Reading an antibody interface on leucine–tRNA ligase

The surface covered by this antibody Fv lay on a bacterial leucine–tRNA ligase, the enzyme that attaches leucine to its tRNA. It consisted mostly of strands, with a few loop residues, and mixed lysines and arginines with nonpolar side chains.

Target sequence: MLVPIVPHVTEELWQLLGHQNLASDMSWPEFDPAIASEEEMTIVVQINGKLRSRMTVPVDESEEKIKADALADEKIKSMTAGMQIKKVIYVPKKLVNIVVTLSES

Starting Fv: VH: EVQLVESGGGVVQPGRSLRLSCAASGFTFSDYDMHWVRQAPGKGPEWVAVIEYFRGEKHSADSVKGRFTISRDNSFNTLYLQMNSLGPEDTAVYYCARYNNNYYELSEDNPRFFWGQGTLVTVSS VL: QSVLTQPPSVSGAPGQRVTISCTGSSSDSLDGLLIHWYQQLPGRAPKLLIFDNDVRPSGVPDRFSGSKSGTSASLAITGLQTEDEAYYYCQSEDEDGDGLVFGGGTKVTVL

All structures and binding outcomes here were computer predictions, and none was measured. Numbering runs sequentially along each chain rather than by an antibody scheme. Binder residues carry a VH or VL label, and unlabelled residues belong to the target.

At the start, VH covered the Asn48–Lys50 turn and nonpolar residues including Met83, Ile89 and Leu102. VL met Thr42, Leu51, Arg54 and Lys94, and both chains reached Arg52. Each variant made two changes to the current lead, initially the starting Fv, so neither change was tested alone.

1. With tryptophan in place of VL Asp54 and tyrosine in place of VL Asp96, computed binding went down sharply. The first aspartate, in CDR-L2, had formed a salt bridge with Lys94, whereas the uncharged tryptophan found no steady partner. In CDR-L3, a backbone hydrogen bond to Arg52 gave way to one with Lys75 as the pose shifted. Removing two negative charges probably suited this basic surface poorly.

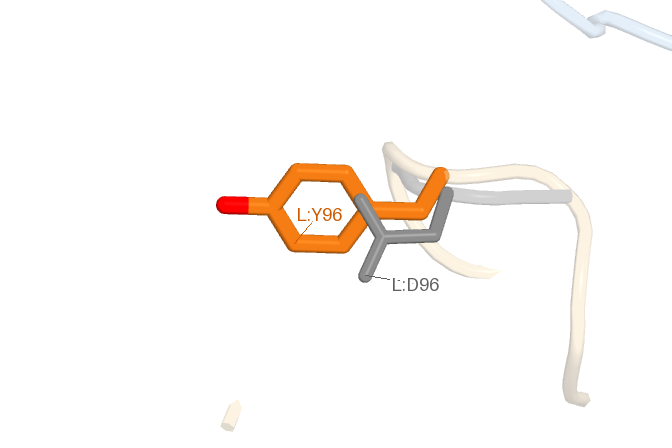
Tyrosine in place of VL Asp96, old binder overlaid on the new pose, with the old side chain gray and the new one orange; target residues, blue in these close-ups, are too distant to appear. Each close-up shows one of several predicted models, with close polar atoms joined by dashes; only those that persist from model to model count as bonds in the text.

2. Glutamine in place of VL Asp54, with isoleucine in place of VL Asp94, was predicted to destabilize the complex greatly. VL Asp94 had only grazed Leu51, but VL Asp54 had paired with Lys94, and a neutral amide cannot form that salt bridge. No reliable pose emerged, so this explanation remained tentative.

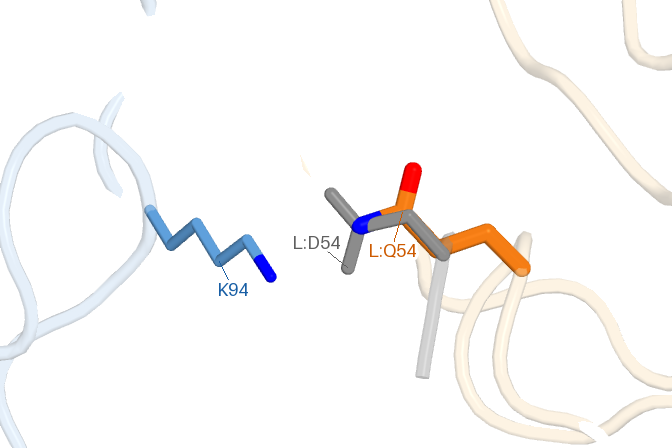
Glutamine in place of VL Asp54, shown with target Lys94.

3. Arginine in place of VH Tyr53 and glutamine in place of VL Asn53 made the Fv far less likely to bind, by the model. The CDR-H2 tyrosine had rested against Asn48, while the CDR-L2 asparagine had no lasting contact. Losing the ring may have mattered, but the variant could not be placed with confidence.

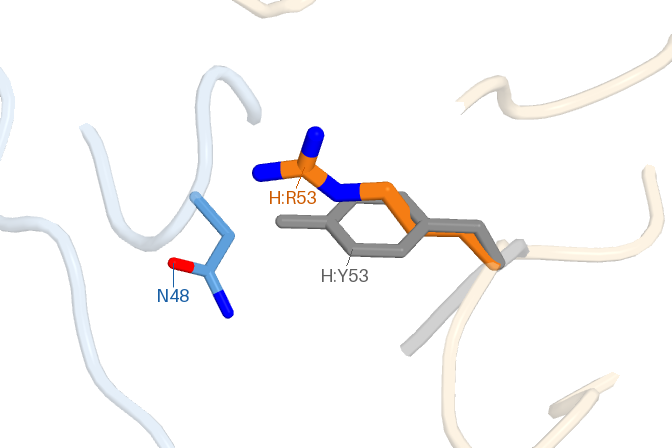
Arginine in place of VH Tyr53, overlaid on the earlier pose, with target Asn48.

4. Predicted affinity decreased steeply with methionine in place of VH Phe54 and serine in place of VL Asn53. The CDR-H2 phenylalanine had nestled against Met83, Val100, Thr101 and Leu102. Methionine kept all but Leu102, and the serine, like its predecessor, held no steady contact. VL Leu34 also left Lys94. A flexible chain may have filled the largely nonpolar patch less well than a flat ring.

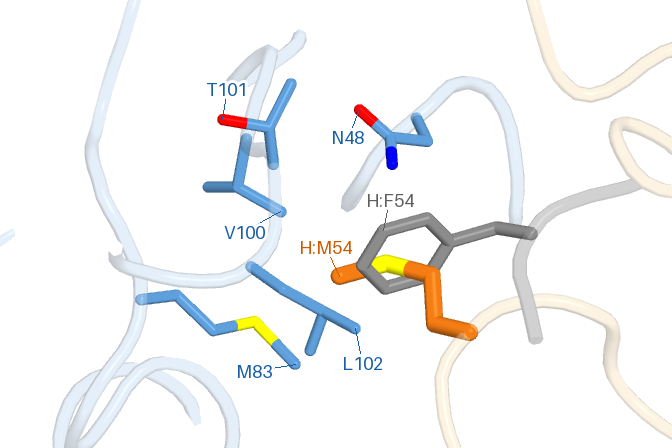
Methionine in place of VH Phe54, with target Asn48, Met83, Val100, Thr101 and Leu102.

5. Serine in place of VH Asn101, together with alanine in place of VL Gly97, was computed to be strongly unfavorable. The CDR-H3 asparagine had hydrogen-bonded to the backbone of Asn48, whereas the shorter serine merely lay against Gly49. Alanine lost the glycine's faint contacts with Lys50, Leu51 and Arg52, and neighboring VL Asp96 lost its backbone bond to Arg52. Shorter reach or a less flexible CDR-L3 could have been responsible.

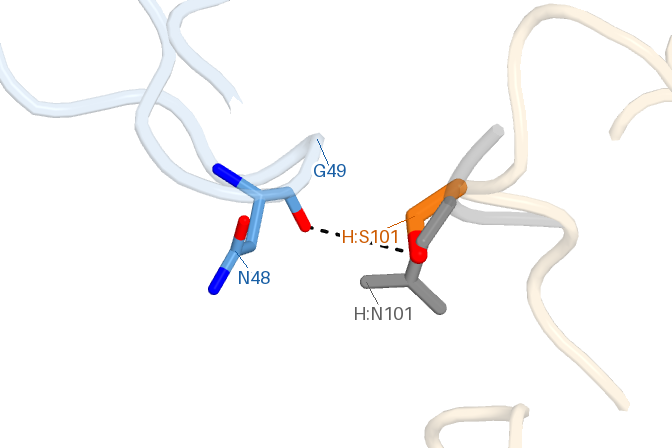
Serine in place of VH Asn101, old binder overlaid on the new pose, with target Asn48 and Gly49.

6. With proline in place of VH Tyr104 and alanine in place of VL Asp31, predicted affinity increased. In CDR-L1, alanine kept the aspartate's packing on Thr42 and its backbone hydrogen bond to Arg54, so neither required the acid. Proline gave up the tyrosine's contacts with Lys87 and Ile89. The contacts did not explain the gain, though proline might have stiffened CDR-H3. Both changes entered the current lead.

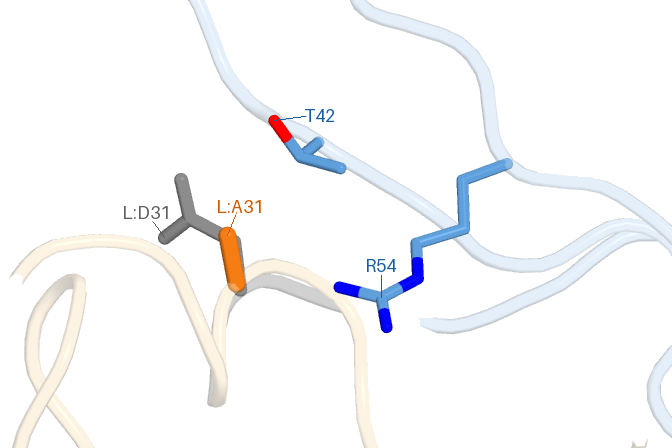
Alanine in place of VL Asp31, with target Thr42 and Arg54.

7. Leucine in place of VH Arg55 and isoleucine in place of VH Tyr103 were together predicted to stabilize the complex. Leucine kept the arginine's contact with Leu102, offering a nonpolar partner and removing a positive charge near a basic target. The CDR-H3 tyrosine had packed against Ile89, while isoleucine reached Leu95 and Asn97 as well, suggesting a closer fit to the strands. Both changes were carried forward into the current lead.

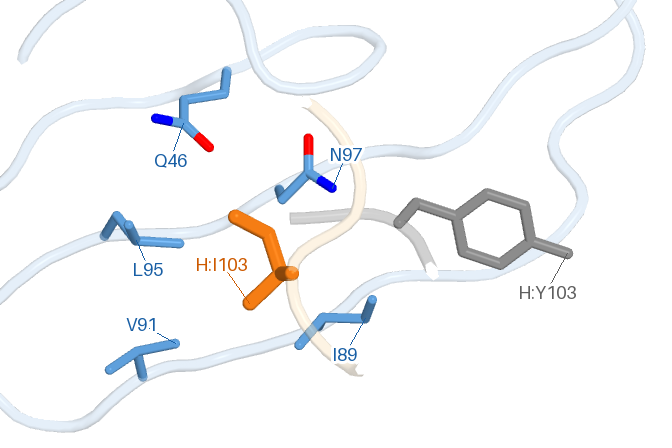
Isoleucine in place of VH Tyr103, old binder overlaid on the new pose, with target Gln46, Ile89, Val91, Leu95 and Asn97.

8. Computed binding fell far below that of the current lead with glutamine in place of VH Tyr53 and leucine in place of VL Ala31. Leucine preserved the contacts with Thr42 and Arg54, but glutamine only brushed Asn48, where the tyrosine had packed. VH Tyr99 lost its packing on Gly49 and VH Ile103 on Ile89, hinting that the ring had helped seat VH.

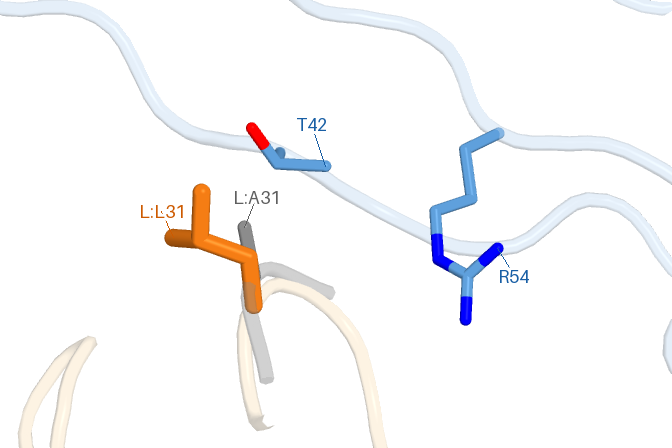
Leucine in place of VL Ala31, with target Thr42 and Arg54.

9. Proline in place of VL Ala31, with phenylalanine in place of VL Glu93, was computed to be unfavorable. Proline retained the backbone bond to Arg54 but lost Thr42. The CDR-L3 glutamate had lain against Leu51, whereas the bulkier phenylalanine just skimmed Lys50. CDR-H3 traded contacts too, with VH Asn101 bonding to Asn97 instead of Asn48, and its new contacts apparently did not offset the losses.

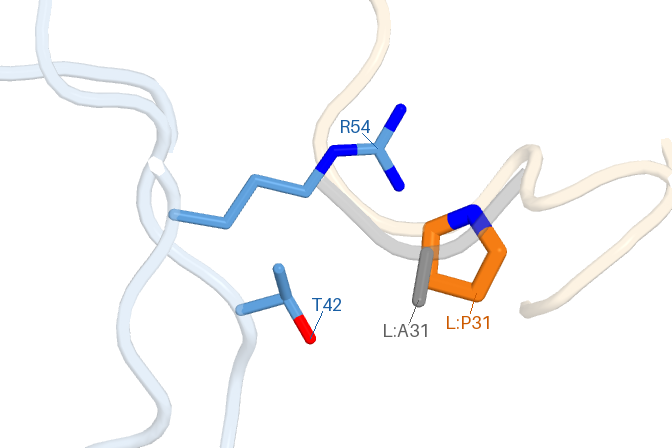
Proline in place of VL Ala31, with target Thr42 and Arg54.

10. The Fv was much less likely to bind, by the model, with leucine in place of VH Phe54 and proline in place of VL Ala31. Of the phenylalanine's partners, leucine kept only Leu102. Proline again held Arg54 and lost Thr42, and VH Tyr53 came away from Asn48. Being nonpolar seemed insufficient at VH 54 without the breadth of a ring.

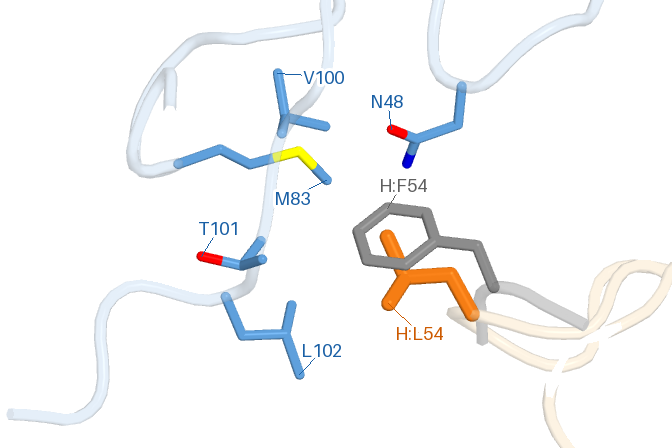
Leucine in place of VH Phe54, with target Asn48, Met83, Val100, Thr101 and Leu102.

11. Tyrosine in place of VH Phe54 and lysine in place of VH Tyr99 brought a large decrease in predicted affinity. The new tyrosine touched Asn48 and Thr101 and hydrogen-bonded to the Leu102 backbone, but lost Met83 and Val100, perhaps to accommodate its hydroxyl. In CDR-H3, lysine kept the bond to the Gly49 backbone without the old ring's packing on Gly49 and Lys50. Its charge may have disturbed the salt bridges from VH Asp33 to Lys50 and VH Glu52 to Arg52, which both disappeared.

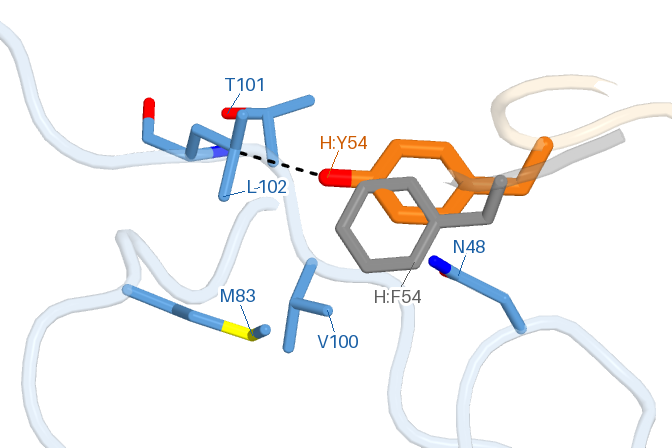
Tyrosine in place of VH Phe54, with target Asn48, Met83, Val100, Thr101 and Leu102.

12. Leucine in place of VH Phe54, this time with glycine in place of VL Ala31, was predicted to destabilize the complex severely. Leucine left the phenylalanine's snug position and made only glancing contact with Asn48, Val100 and Thr101. Glycine still bonded to Arg54 through the backbone, but had no methyl group to offer Thr42. Both sites thus appeared underfilled.

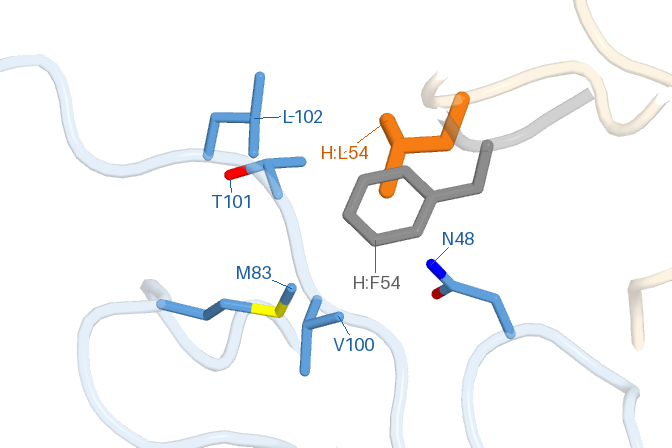
Leucine in place of VH Phe54, with target Asn48, Met83, Val100, Thr101 and Leu102.

13. With valine in place of VH Phe54 and tyrosine in place of VH Leu55, computed binding dropped a long way. Valine lost the whole patch around Met83 and Val100 and settled against Asn48. Tyrosine kept the leucine's packing on Leu102 and added a hydrogen bond to its backbone. A ring one position along evidently could not substitute for the phenylalanine.

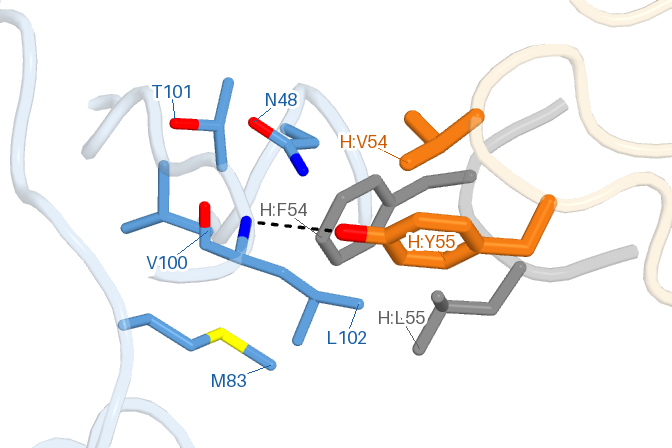
Valine in place of VH Phe54 and tyrosine in place of VH Leu55, with target Asn48, Met83, Val100, Thr101 and Leu102.

14. Proline in place of VH Asp33 and tyrosine in place of VH Pro104 were computed to be highly unfavorable. The CDR-H1 aspartate had packed and paired with Lys50, while proline made no stable contact, although VL Asp98 picked up a salt bridge to that lysine. VH Pro104 had touched Ile89 in the current lead, and the restored tyrosine added Lys87. Since the starting Fv had accommodated this tyrosine, the lost acid was the likelier main cause.

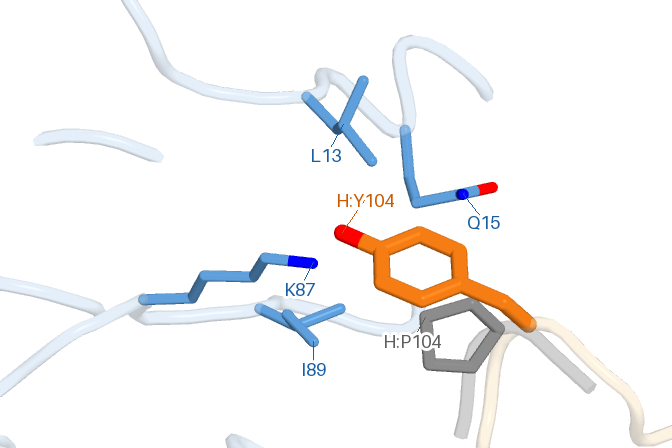
Tyrosine in place of VH Pro104, with target Leu13, Gln15, Lys87 and Ile89.

15. Aspartate in place of VL Leu34 and histidine in place of VL Glu93 left the Fv far less likely to bind, by the model. The CDR-L1 leucine had packed against Lys94 and the glutamate against Leu51. An acid near lysine might seem attractive, but lysine also has a hydrocarbon stem that leucine can cover. Without a dependable pose, the cause stayed uncertain.

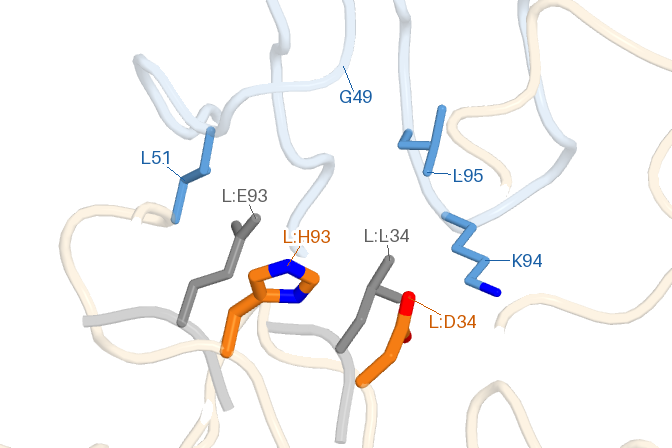
Aspartate in place of VL Leu34 and histidine in place of VL Glu93, with target Gly49, Leu51, Lys94 and Leu95.

16. Predicted affinity decreased greatly with leucine in place of VL Asp54 and lysine in place of VL Gly97. The salt bridge to Lys94 and the glycine's light contacts with Lys50, Leu51 and Arg52 vanished, and neither replacement engaged the target steadily. The Fv moved, with VL Glu95 now pairing with Arg54 and VH Tyr99 losing its packing on the turn. Both changes made VL less negative, probably a poor match for this surface.

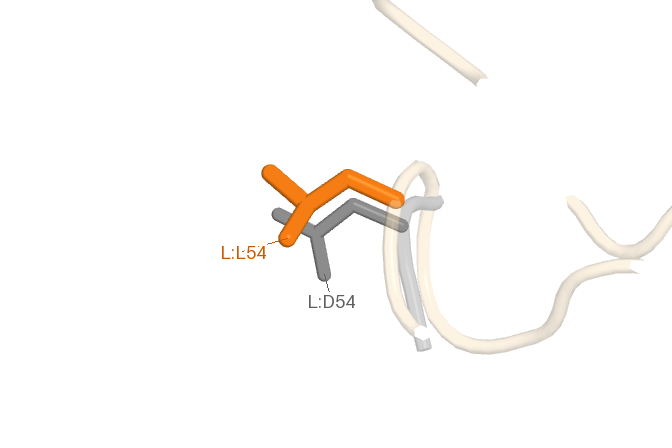
Leucine in place of VL Asp54, old binder overlaid on the new pose, with no target residue near enough to draw.

17. Leucine in place of VH Tyr53, with aspartate in place of VH Tyr99, was predicted to destabilize the complex markedly. Leucine lost Asn48. Aspartate scarcely reached Lys50, giving up the tyrosine's packing and its bond to the Gly49 backbone. The pose shifted and the VH Asp33 salt bridge broke, suggesting that an extra acid could not replace the rings around the turn.

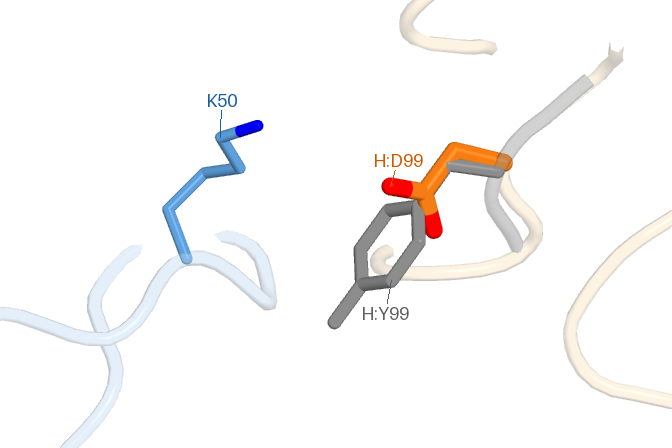
Aspartate in place of VH Tyr99, old binder overlaid on the new pose, with target Lys50.

The best design overall was variant 7, which combined VH Leu55, VH Ile103, VH Pro104 and VL Ala31. Its interface was modelled with confidence, and its predicted binding exceeded that of the starting Fv.

Final Fv: VH: EVQLVESGGGVVQPGRSLRLSCAASGFTFSDYDMHWVRQAPGKGPEWVAVIEYFLGEKHSADSVKGRFTISRDNSFNTLYLQMNSLGPEDTAVYYCARYNNNIPELSEDNPRFFWGQGTLVTVSS VL: QSVLTQPPSVSGAPGQRVTISCTGSSSDSLAGLLIHWYQQLPGRAPKLLIFDNDVRPSGVPDRFSGSKSGTSASLAITGLQTEDEAYYYCQSEDEDGDGLVFGGGTKVTVL

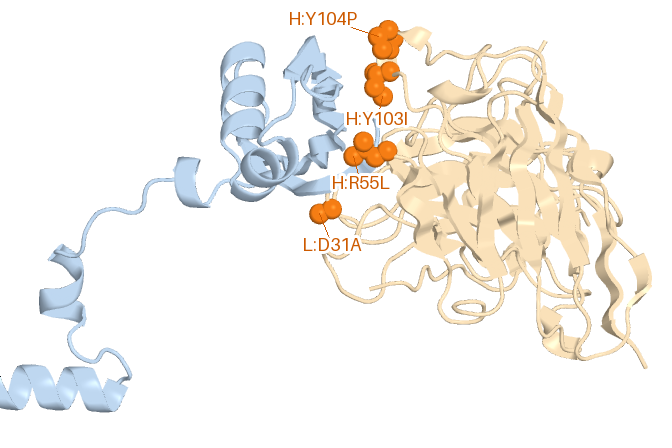
The final complex, with the target pale blue, the binder pale orange and side chains that differ from the start as orange spheres.

As far as paired changes could show, the predictions favored phenylalanine at VH 54 against Met83, Val100, Thr101 and Leu102, with leucine beside it at VH 55. Around the Asn48–Lys50 turn, they favored tyrosines at VH 53 and 99 and a hydrogen-bonding asparagine at VH 101. Acids were preferred where they formed salt bridges: VH Asp33 and VH Glu52 with Lys50, VH Glu52 and VL Asp98 with Arg52, and VL Asp54 with Lys94.

Elsewhere, the predictions favored compact nonpolar residues: VH Ile103 and VH Pro104 near Ile89, VL Ala31 at Thr42 and VL Leu34 along Lys94. VL Glu93 beside Leu51 and glycine at VL 97 were best left alone. The changes to avoid, by the model, were replacing the rings at VH 53, 54 or 99, removing the acids at VH 33 or VL 54, and adding positive charge near the basic turn.